A nanobody against a biotin/lipoyl-containing protein, one edit at a time

The target is a biotin/lipoyl-containing protein from Bacteroidota, a small domain rich in β-strands. The site considered here sets a mixed chemical problem. Acidic and basic side chains lie close to one another, with hydrophobic patches between them and a loop of small residues alongside. A binder has to answer each charge with its opposite, cover the greasy parts, and satisfy a loop that offers mostly backbone. The binder is a nanobody, a single antibody domain that makes contact mainly through three loops, CDR1 to CDR3. Structures and outcomes alike are computed with a prediction model, not measured, and real binding may differ.

Target sequence: MVLSDNYDLLVERLGLSVNVEAATNEVTAPMPGLILEVLVEVGQEVTGGTPLLVLEAMKMENVLKADGEGTVKAIRVSKGDAVDKRQLLIEME
Starting nanobody sequence: DVQLQESGGGLVQAGGSLRLSCAASGSIFSFDATGWWRQAPGKEREFVARIDNNGGTTLADSVKGRFTISIDSAENTLALQMNRLKPEDTAVYYCFAITDVRYWGQGTQVTVSS

Predicted structure:
């Protein structure tokens, strides 16, 4: 009984590497909030889990982290900025 | 929720040393990073030191060579060894821990007299 091959089919059909690369290249706000601190600099090399910035939302200081390896290409926000959901915060390369 | 409690603050003469500790309610190794900030009267809170989960350390330029950050795994505590203290180091020192959220302790006062 071959019921578990859907994973192989999904990988082939969806082109998952393209979706992962697009998500890796842009760091966007998961919710509206206030930028409290930017923890990285342009040109900095990062790995998965590296803290990038602190976003105040829902009475918490949320820490946004790098999804994988990369280098910070551009930082589009500064401490004190109010941001909207899905707003671009950091570009990676 | 992570709870953090600082200790070890106090009054010390310039040139002296203090060791701050920060106790955490969960395993300190579950944090992605942990460290210290400080706030002097009339100033914004400023970064002091951070240690990440791979052992890398970052210190502010103003404390490099004088302060050392470390984790005591047996005590499940973060420590800040502060040497050659100056009056400019006078501040409330706050421990922080980073998971998906940054948590803060209540702070401990360090006062350096001349």
């Amino acid at each position: 009984m071959v019921l578990s091959d859907n994973y192989d089919l999904l990988v082939e059909r969806l082109g998952l590497s393209v979706n992962v690369e697009a998500a890796t290249n842009e760091v966007t706000a998961p919710m509206p909030g206030l930028i409290l601190e930017v923890l990285v600099e342009v040109g900095q090399e990062v790995t998965g889990g590296t803290p990038l910035l602190v976003l105040e939302a829902m009475k918490m200081e949320n820490v946004l982290k790098a999804d994988g390896e990369g280098t910070v290409k551009a930082i589009r926000v500064s401490k004190g900025d109010a941001v909207d959901k899905r707003q671009l915060l950091i570009e990676m390369e | 929720d992570v709870q953090l409690q600082e200790s070890g603050g106090g009054l010390v003469q310039a040139g002296g040393s203090l060791r701050l500790s920060c106790a955490a309610s969960g395993s300190i190794f579950s944090f992605d990073a942990t460290g210290w900030w400080r706030q002097a009267p009339g100033k914004e809170r400023e970064f002091v030191a951070r240690i990440d989960n791979n052992g890398g350390t970052t210190l502010a330029d103003s404390v490099k060579g004088r302060f050392t950050i470390s984790i005591d795994s047996a005590e499940n505590t973060l420590a800040l060894q502060m040497n050659r203290l100056k009056p400019e180091d006078t501040a409330v020192y706050y421990c922080f821990a980073i998971t998906d959220v940054r948590y803060w302790g209540q702070g401990t006062q360090v006062t350096v007299s001349s």

Residues are numbered sequentially along each chain. On the target, strands supply the acids E37 and E61, the base K65, and the hydrophobic residues L36, V54, M60 and V63. The neighbouring loops add L39, P51 and the stretch T47, G48, G49, T50. In the starting nanobody, D32 in CDR1 and D100 in CDR3 both pair with the target's K65, R102 in CDR3 pairs with its E37 and E61, and I98 in CDR3 covers its P51 and V63. From the framework, W37 packs against E37, W104 meets E61, and E44 pairs with K79 of the target.

The first mutant carries R102K, in CDR3. In the parent sequence, R102 forms salt bridges with the target's E37 and E61, packs on V54, and shares a backbone-to-backbone hydrogen bond with E61. Assuming the binder acquires R102K, the complex with the target is predicted to be far less stable. The model no longer settles on a reliable placement, so no new contacts can be read. Lysine keeps the positive charge, but arginine's broader charged group is probably better suited to serving two acids at once. The parent sequence stays as it was.

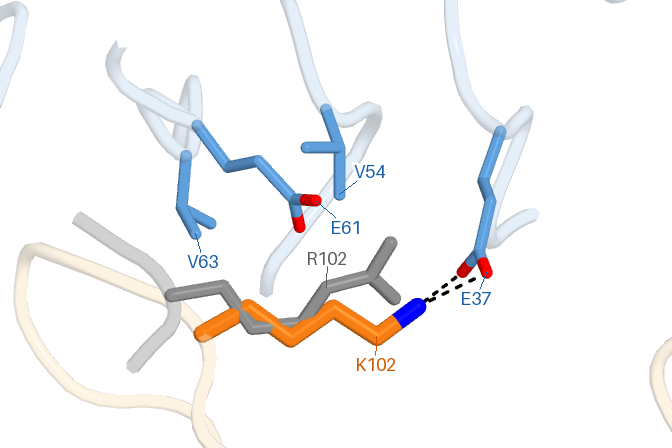
R102K in close-up, with the old side chain in gray, the new one in orange, and target residues E37, V54, E61 and V63 in blue. Each close-up shows one of several predicted models, with close polar atoms joined by dashes; the description keeps to bonds found in a majority of the models.

The next mutant carries D32W, in CDR1, where D32 makes a salt bridge with the target's K65. Introduced into the binder, D32W gives a predicted affinity that is compromised, though the drop is smaller than for R102K. The binding pose is again uncertain. Tryptophan is large and mostly nonpolar, which likely makes it a poor stand-in for a small polar side chain beside a lysine. The parent sequence is kept.

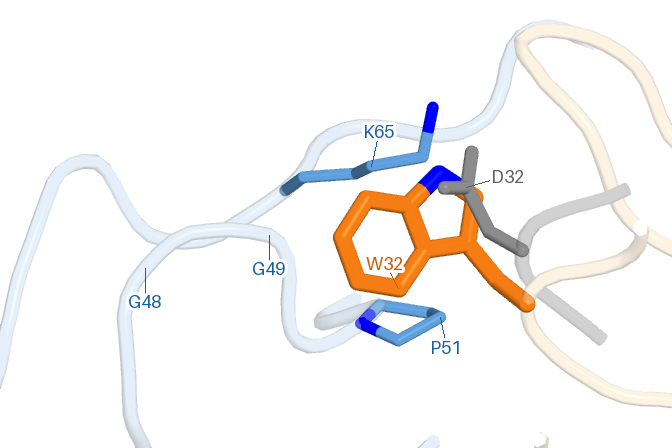
D32W in close-up, with target residues G48, G49, P51 and K65.

D100Y changes the middle of CDR3. D100 pairs with the target's K65 through its side chain, while its backbone hydrogen bonds with the backbone of V63. D100Y likely disfavors complex formation, and by a wide margin in the prediction. No dependable pose emerges. Tyrosine is uncharged and much bulkier than aspartate, so it probably can neither replace the salt bridge nor fit the same space. The edit is not carried forward.

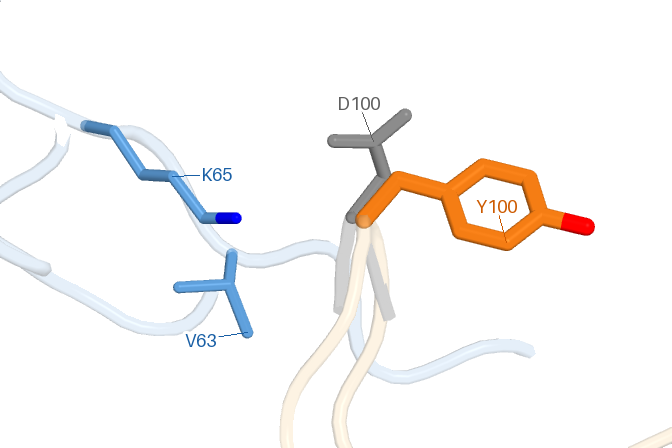
D100Y laid onto the earlier design's pose, with target residues V63 and K65.

The following mutant returns to R102, this time with R102T. The arginine's contacts are those already described: salt bridges to the target's E37 and E61, packing on V54, and the backbone pairing with E61. Assuming the binder acquires R102T, the complex with the target is expected to be far less stable, and the model cannot place it with confidence. Threonine is short and uncharged, so both acids probably lose their partner. The parent sequence remains in place.

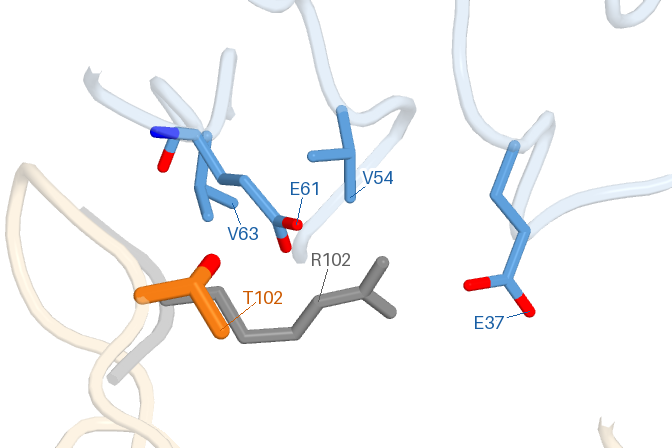
R102T laid onto the earlier design's pose, with target residues E37, V54, E61 and V63.

I98M sits at the start of the same CDR3 stretch, where I98 packs on the target's P51 and V63. Introduced into the binder, I98M gives a predicted affinity that is improved. M98 keeps both contacts and adds L39, plausibly because methionine's side chain is longer and more flexible. Elsewhere, R50 in CDR2 gains a salt bridge with the target's E37, while E44 loses its pairing with K79 and the backbone of T99 loses its hydrogen bond to K65. How much each shift contributes cannot be separated. I98M is carried forward into the parent sequence.

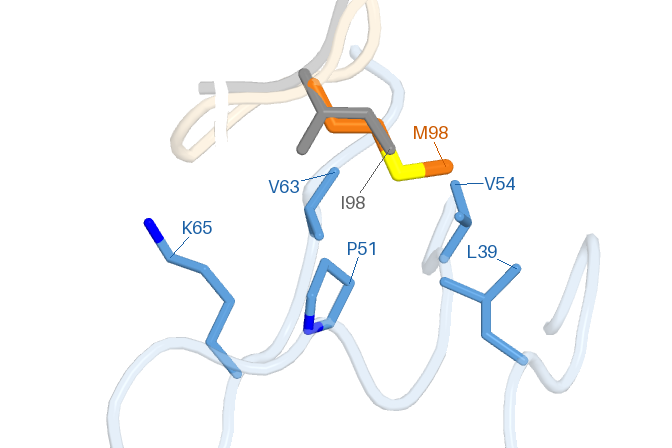
I98M in close-up, with target residues L39, P51, V54, V63 and K65.

The next edit, R50S, falls on that CDR2 arginine, which now forms a salt bridge with the target's E37. R50S likely disfavors complex formation, with a large predicted loss. The pose becomes unreliable. Serine is short and carries no charge, so it probably leaves E37 without the partner that R50 supplied. The parent sequence keeps its arginine.

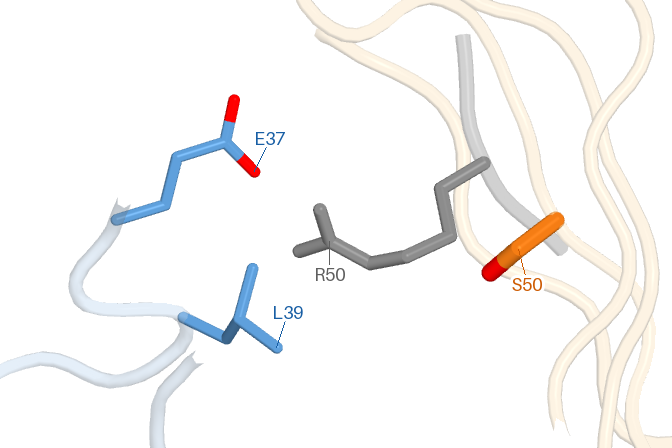
R50S in close-up, with target residues E37 and L39.

R102N is then tried on the parent sequence that contains M98. Here R102 still bridges the target's E37 and E61 and holds the backbone of E61, and it now packs on both V54 and E61. Assuming the binder acquires R102N, the complex with the target is predicted to be far less stable, without a trustworthy pose. Asparagine is polar but neutral and shorter, so it likely cannot answer the two acids. The edit is dropped.

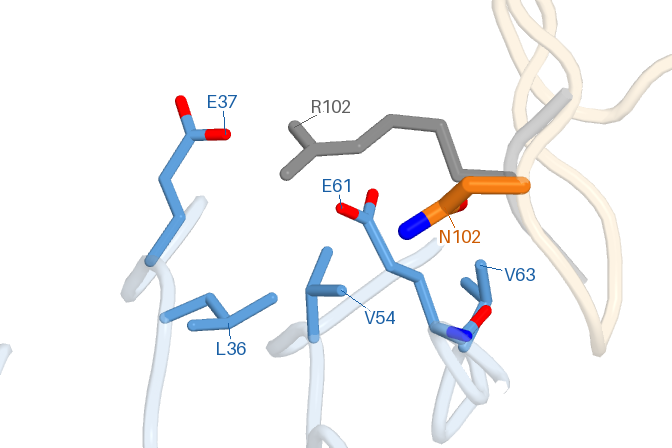
R102N laid onto the earlier design's pose, with target residues L36, E37, V54, E61 and V63.

R50Y offers an aromatic side chain where R50 pairs with the target's E37. Introduced into the binder, R50Y gives a predicted affinity that is severely compromised, and the model finds no placement it can support. Tyrosine has size and a hydroxyl group but no positive charge, which is probably what E37 calls for. R50 stays.

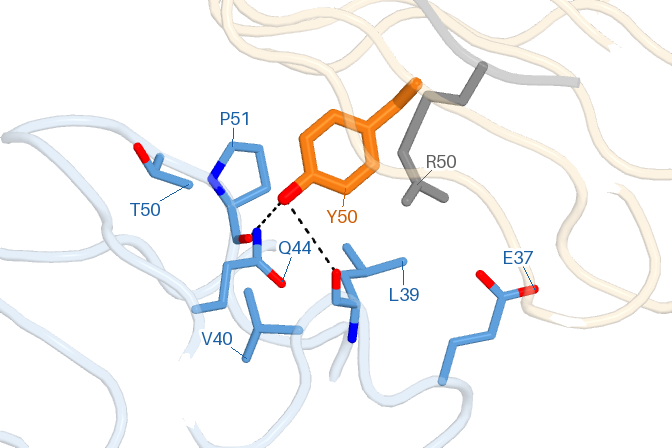
R50Y in close-up, with target residues E37, L39, V40, Q44, T50 and P51.

M98Q replaces the methionine that covers the target's L39, P51 and V63. M98Q likely disfavors complex formation, again with a large predicted effect, and the position of the binder becomes uncertain. Glutamine is about as long as methionine but polar, so burying it against three hydrophobic residues probably carries a cost. The parent sequence retains M98.

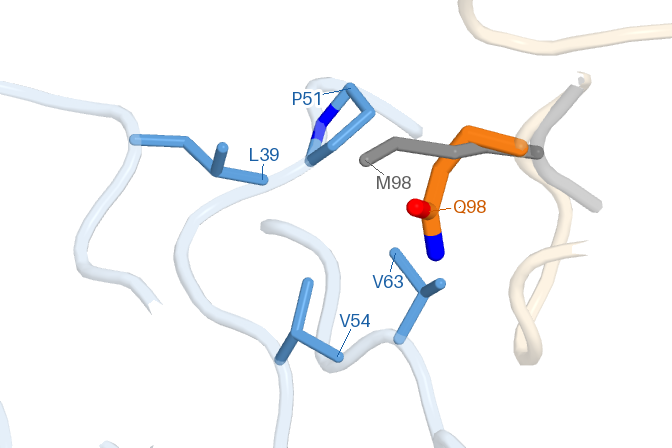
M98Q laid onto the earlier design's pose, with target residues L39, P51, V54 and V63.

D100Y comes up again, now in the presence of M98. D100 still pairs with the target's K65 and shares the backbone hydrogen bond with V63. Assuming the binder acquires D100Y, the complex with the target is expected to be far less stable, as it was in the earlier background. No credible pose is found. The change at position 98 has evidently not made room for a bulky, uncharged side chain here. D100 is kept.

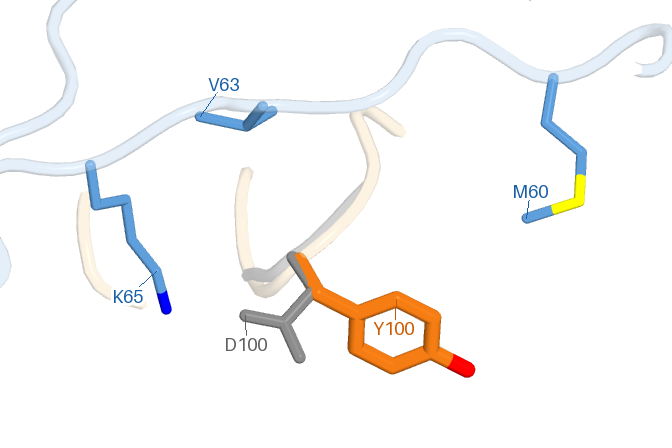
D100Y in close-up, with target residues M60, V63 and K65.

The next mutant carries D32N, in CDR1. D32 makes its salt bridge with the target's K65 and also packs on P51. Introduced into the binder, D32N gives a predicted affinity that is improved. N32 gives up the charge but hydrogen bonds to K65 and to the backbone of G49, and it packs on P51 and K65. R50 also gains packing on L39. The small amide probably suits this spot because it can serve the lysine and the loop backbone together. D32N joins the parent sequence.

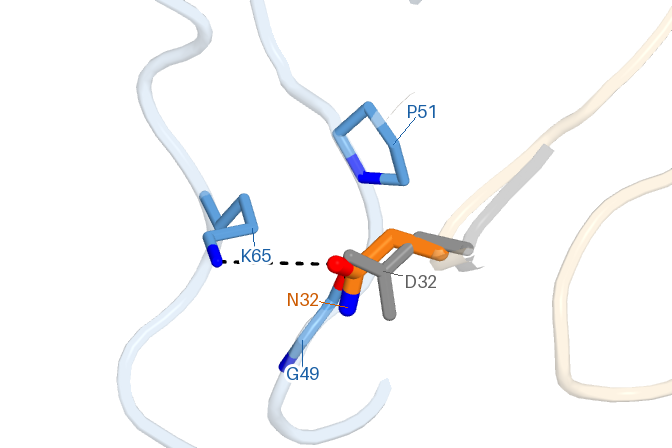
D32N in close-up, with target residues G49, P51 and K65.

V101K lies between D100 and R102 in CDR3. V101 makes only slight contact with the target's M60, E61, N62 and V63. V101K likely disfavors complex formation, by a large predicted margin. K101 packs on M60, and R50 loses its packing on L39. These modest changes do not fully account for the size of the loss, though a charged side chain against a methionine is probably a poor match. The parent sequence keeps V101.

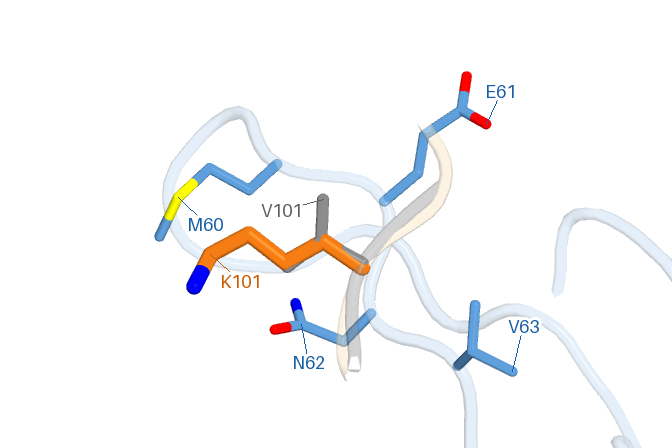
V101K in close-up, with target residues M60, E61, N62 and V63.

R102N is repeated on the parent sequence that now holds both N32 and M98. R102 has the same partners as before: the target's E37 and E61 by salt bridge, V54 and E61 by packing, and the backbone of E61. Assuming the binder acquires R102N, the complex with the target is predicted to be far less stable, and once more the pose cannot be trusted. The neutral side chain likely fails for the same reason as before, the lack of a charge to offer the two acids. R102 remains.

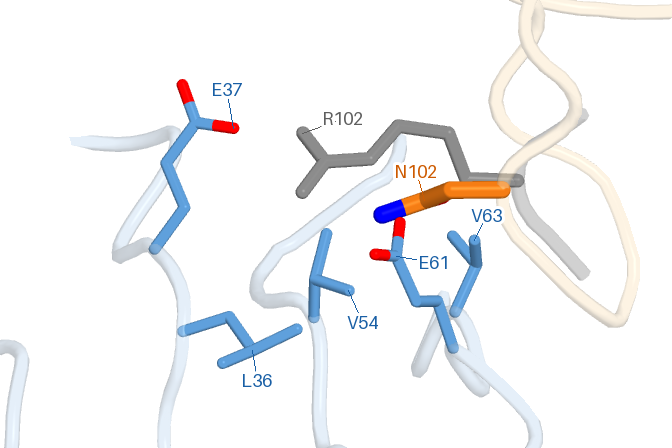
R102N laid onto the earlier design's pose in the later background, with target residues L36, E37, V54, E61 and V63.

R50H tests a third replacement in CDR2. R50 by now does three things: it forms a salt bridge with the target's E37, its side chain hydrogen bonds to the backbone of L39, and it packs on L39. Introduced into the binder, R50H gives a predicted affinity that is severely compromised. H50 holds no lasting contact with the target. Histidine is shorter than arginine and mostly neutral at physiological pH, so it probably cannot do the same work. The edit is not adopted.

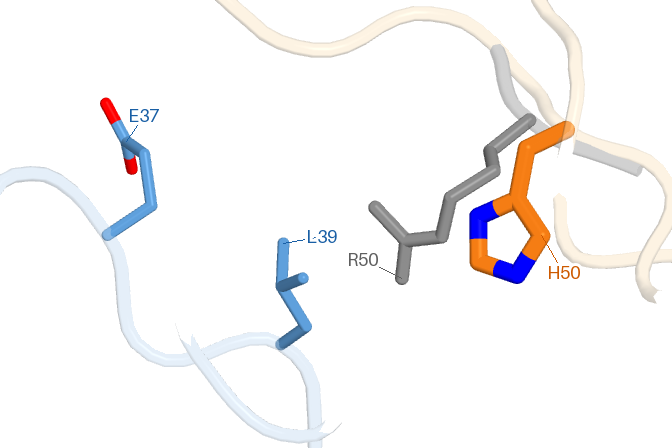
R50H in close-up, with target residues E37 and L39.

N32W brings tryptophan back to position 32, in place of the asparagine that hydrogen bonds to the target's K65 and the backbone of G49 while packing on P51 and K65. N32W likely disfavors complex formation, and the predicted loss is large. W32 does pack on G49, P51 and K65, but the hydrogen bonds are gone, and R50 no longer packs on L39. Surface contact from a large aromatic ring probably does not make up for the lost polar contacts. N32 stays.

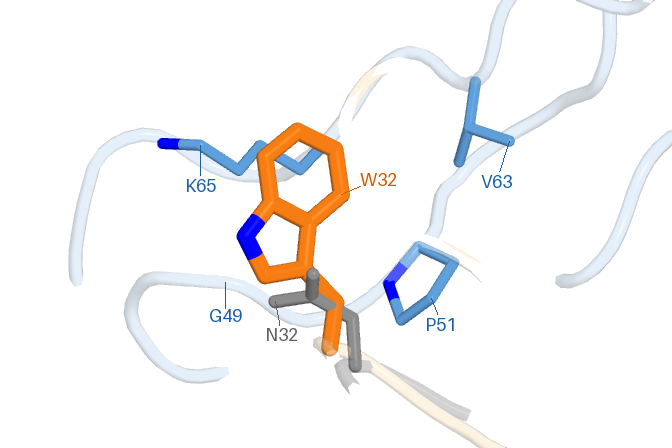
N32W in close-up, with target residues G49, P51, V63 and K65.

D100Y is tried once more, with N32 and M98 both present. D100 keeps its salt bridge with the target's K65 and its backbone pairing with V63. Assuming the binder acquires D100Y, the complex with the target is predicted to be far less stable, with no reliable pose. The likely explanation is unchanged: tyrosine is too large and has no charge for K65. D100 is retained.

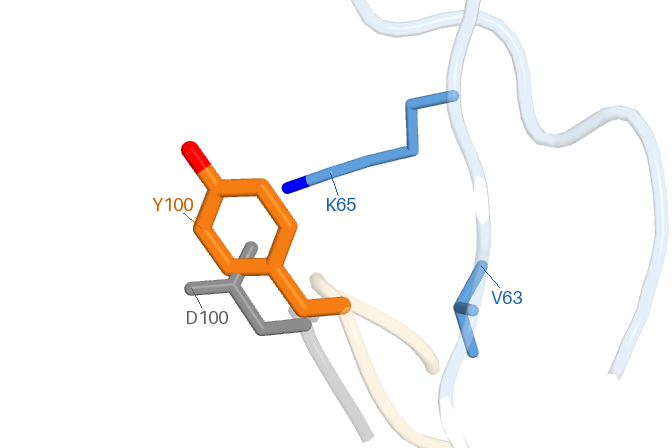
D100Y laid onto the earlier design's pose in the later background, with target residues V63 and K65.

D100E makes a gentler change at the same position, keeping the negative charge and adding a little length. D100 has the same two partners, K65 and the backbone of V63 on the target. Introduced into the binder, D100E gives a predicted affinity that is severely compromised. Yet E100 shows the same salt bridge and the same backbone hydrogen bond, so the contacts do not explain the result. The extra length may strain the fit, but that is only a guess. The parent sequence keeps its aspartate.

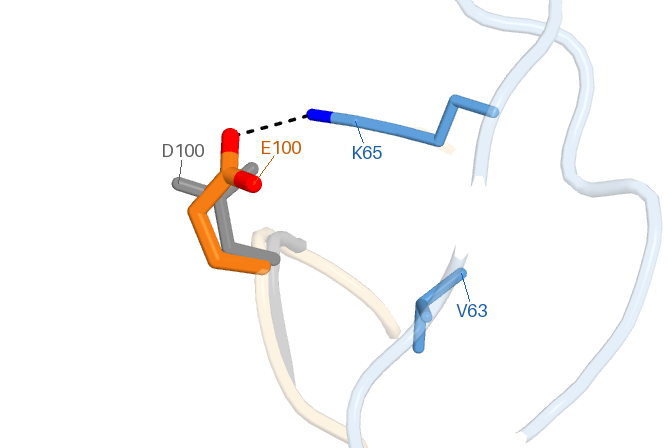
D100E in close-up, with target residues V63 and K65.

A33M falls in CDR1, next to N32, where A33 packs on the target's P51. A33M likely favors complex formation, and the prediction shows a clear gain. M33 keeps P51 and adds L39, probably because the longer nonpolar side chain covers more of this hydrophobic patch. A33M is carried forward.

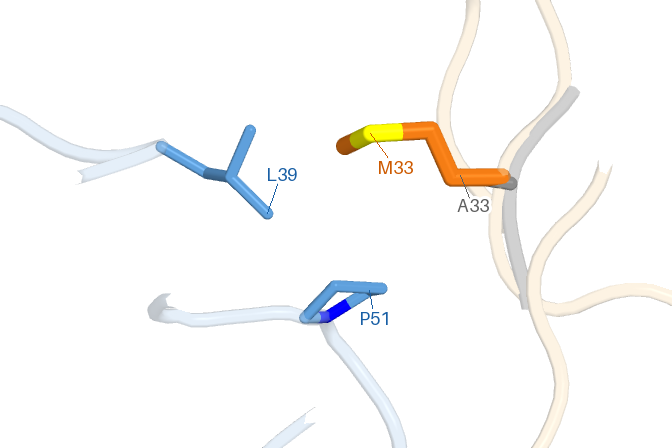
A33M in close-up, with target residues L39 and P51.

This last mutant is the best design overall, and it is predicted to be far better than the starting nanobody. It carries three edits, D32N, A33M and I98M, each of which improved the prediction when added on its own to the parent of the moment. The model is confident in the final interface. CDR2 also contributes two asparagines that were never varied: N53 hydrogen bonds to the target's T50 and to the backbone of G48, and N54 hydrogen bonds to T47 and packs on it.

Final nanobody sequence: DVQLQESGGGLVQAGGSLRLSCAASGSIFSFNMTGWWRQAPGKEREFVARIDNNGGTTLADSVKGRFTISIDSAENTLALQMNRLKPEDTAVYYCFAMTDVRYWGQGTQVTVSS

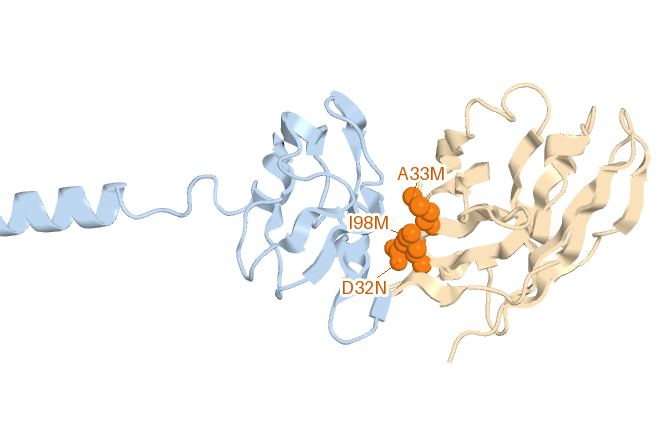
The whole final complex, with the target in pale blue, the binder in pale orange, and the side chains that differ from the start as orange spheres.

What this target wants, as far as the predictions go, is a binder that matches its charges precisely and covers its hydrophobic patch with flexible, nonpolar side chains. The acids E37 and E61 favor arginine. At binder position 102, lysine, threonine and asparagine all fall far short, so positive charge alone does not seem to be enough. At position 50, serine, tyrosine and histidine fail as well, which again favors arginine facing E37 and L39, although lysine was not tried there.

Around the target's K65, the predictions favor small polar side chains. Position 100 prefers aspartate; tyrosine fails in three backgrounds, and even glutamate fails while keeping the same listed contacts, so this site looks sensitive to more than charge. Position 32 prefers asparagine to aspartate, and tryptophan does poorly in both backgrounds tried.

The patch formed by L39, P51 and V63 favors methionine. At position 98 it is predicted to outdo isoleucine, while glutamine, of similar length but polar, is strongly disfavored. At position 33 methionine is predicted to outdo alanine. Position 101 is best left as valine rather than lysine, though only that one replacement was tested. In short, the predictions favor keeping R50, D100 and R102, placing asparagine at 32 and methionine at 33 and 98, and avoiding bulky aromatics beside K65, neutral side chains opposite the acids, and polar ones against the hydrophobic patch.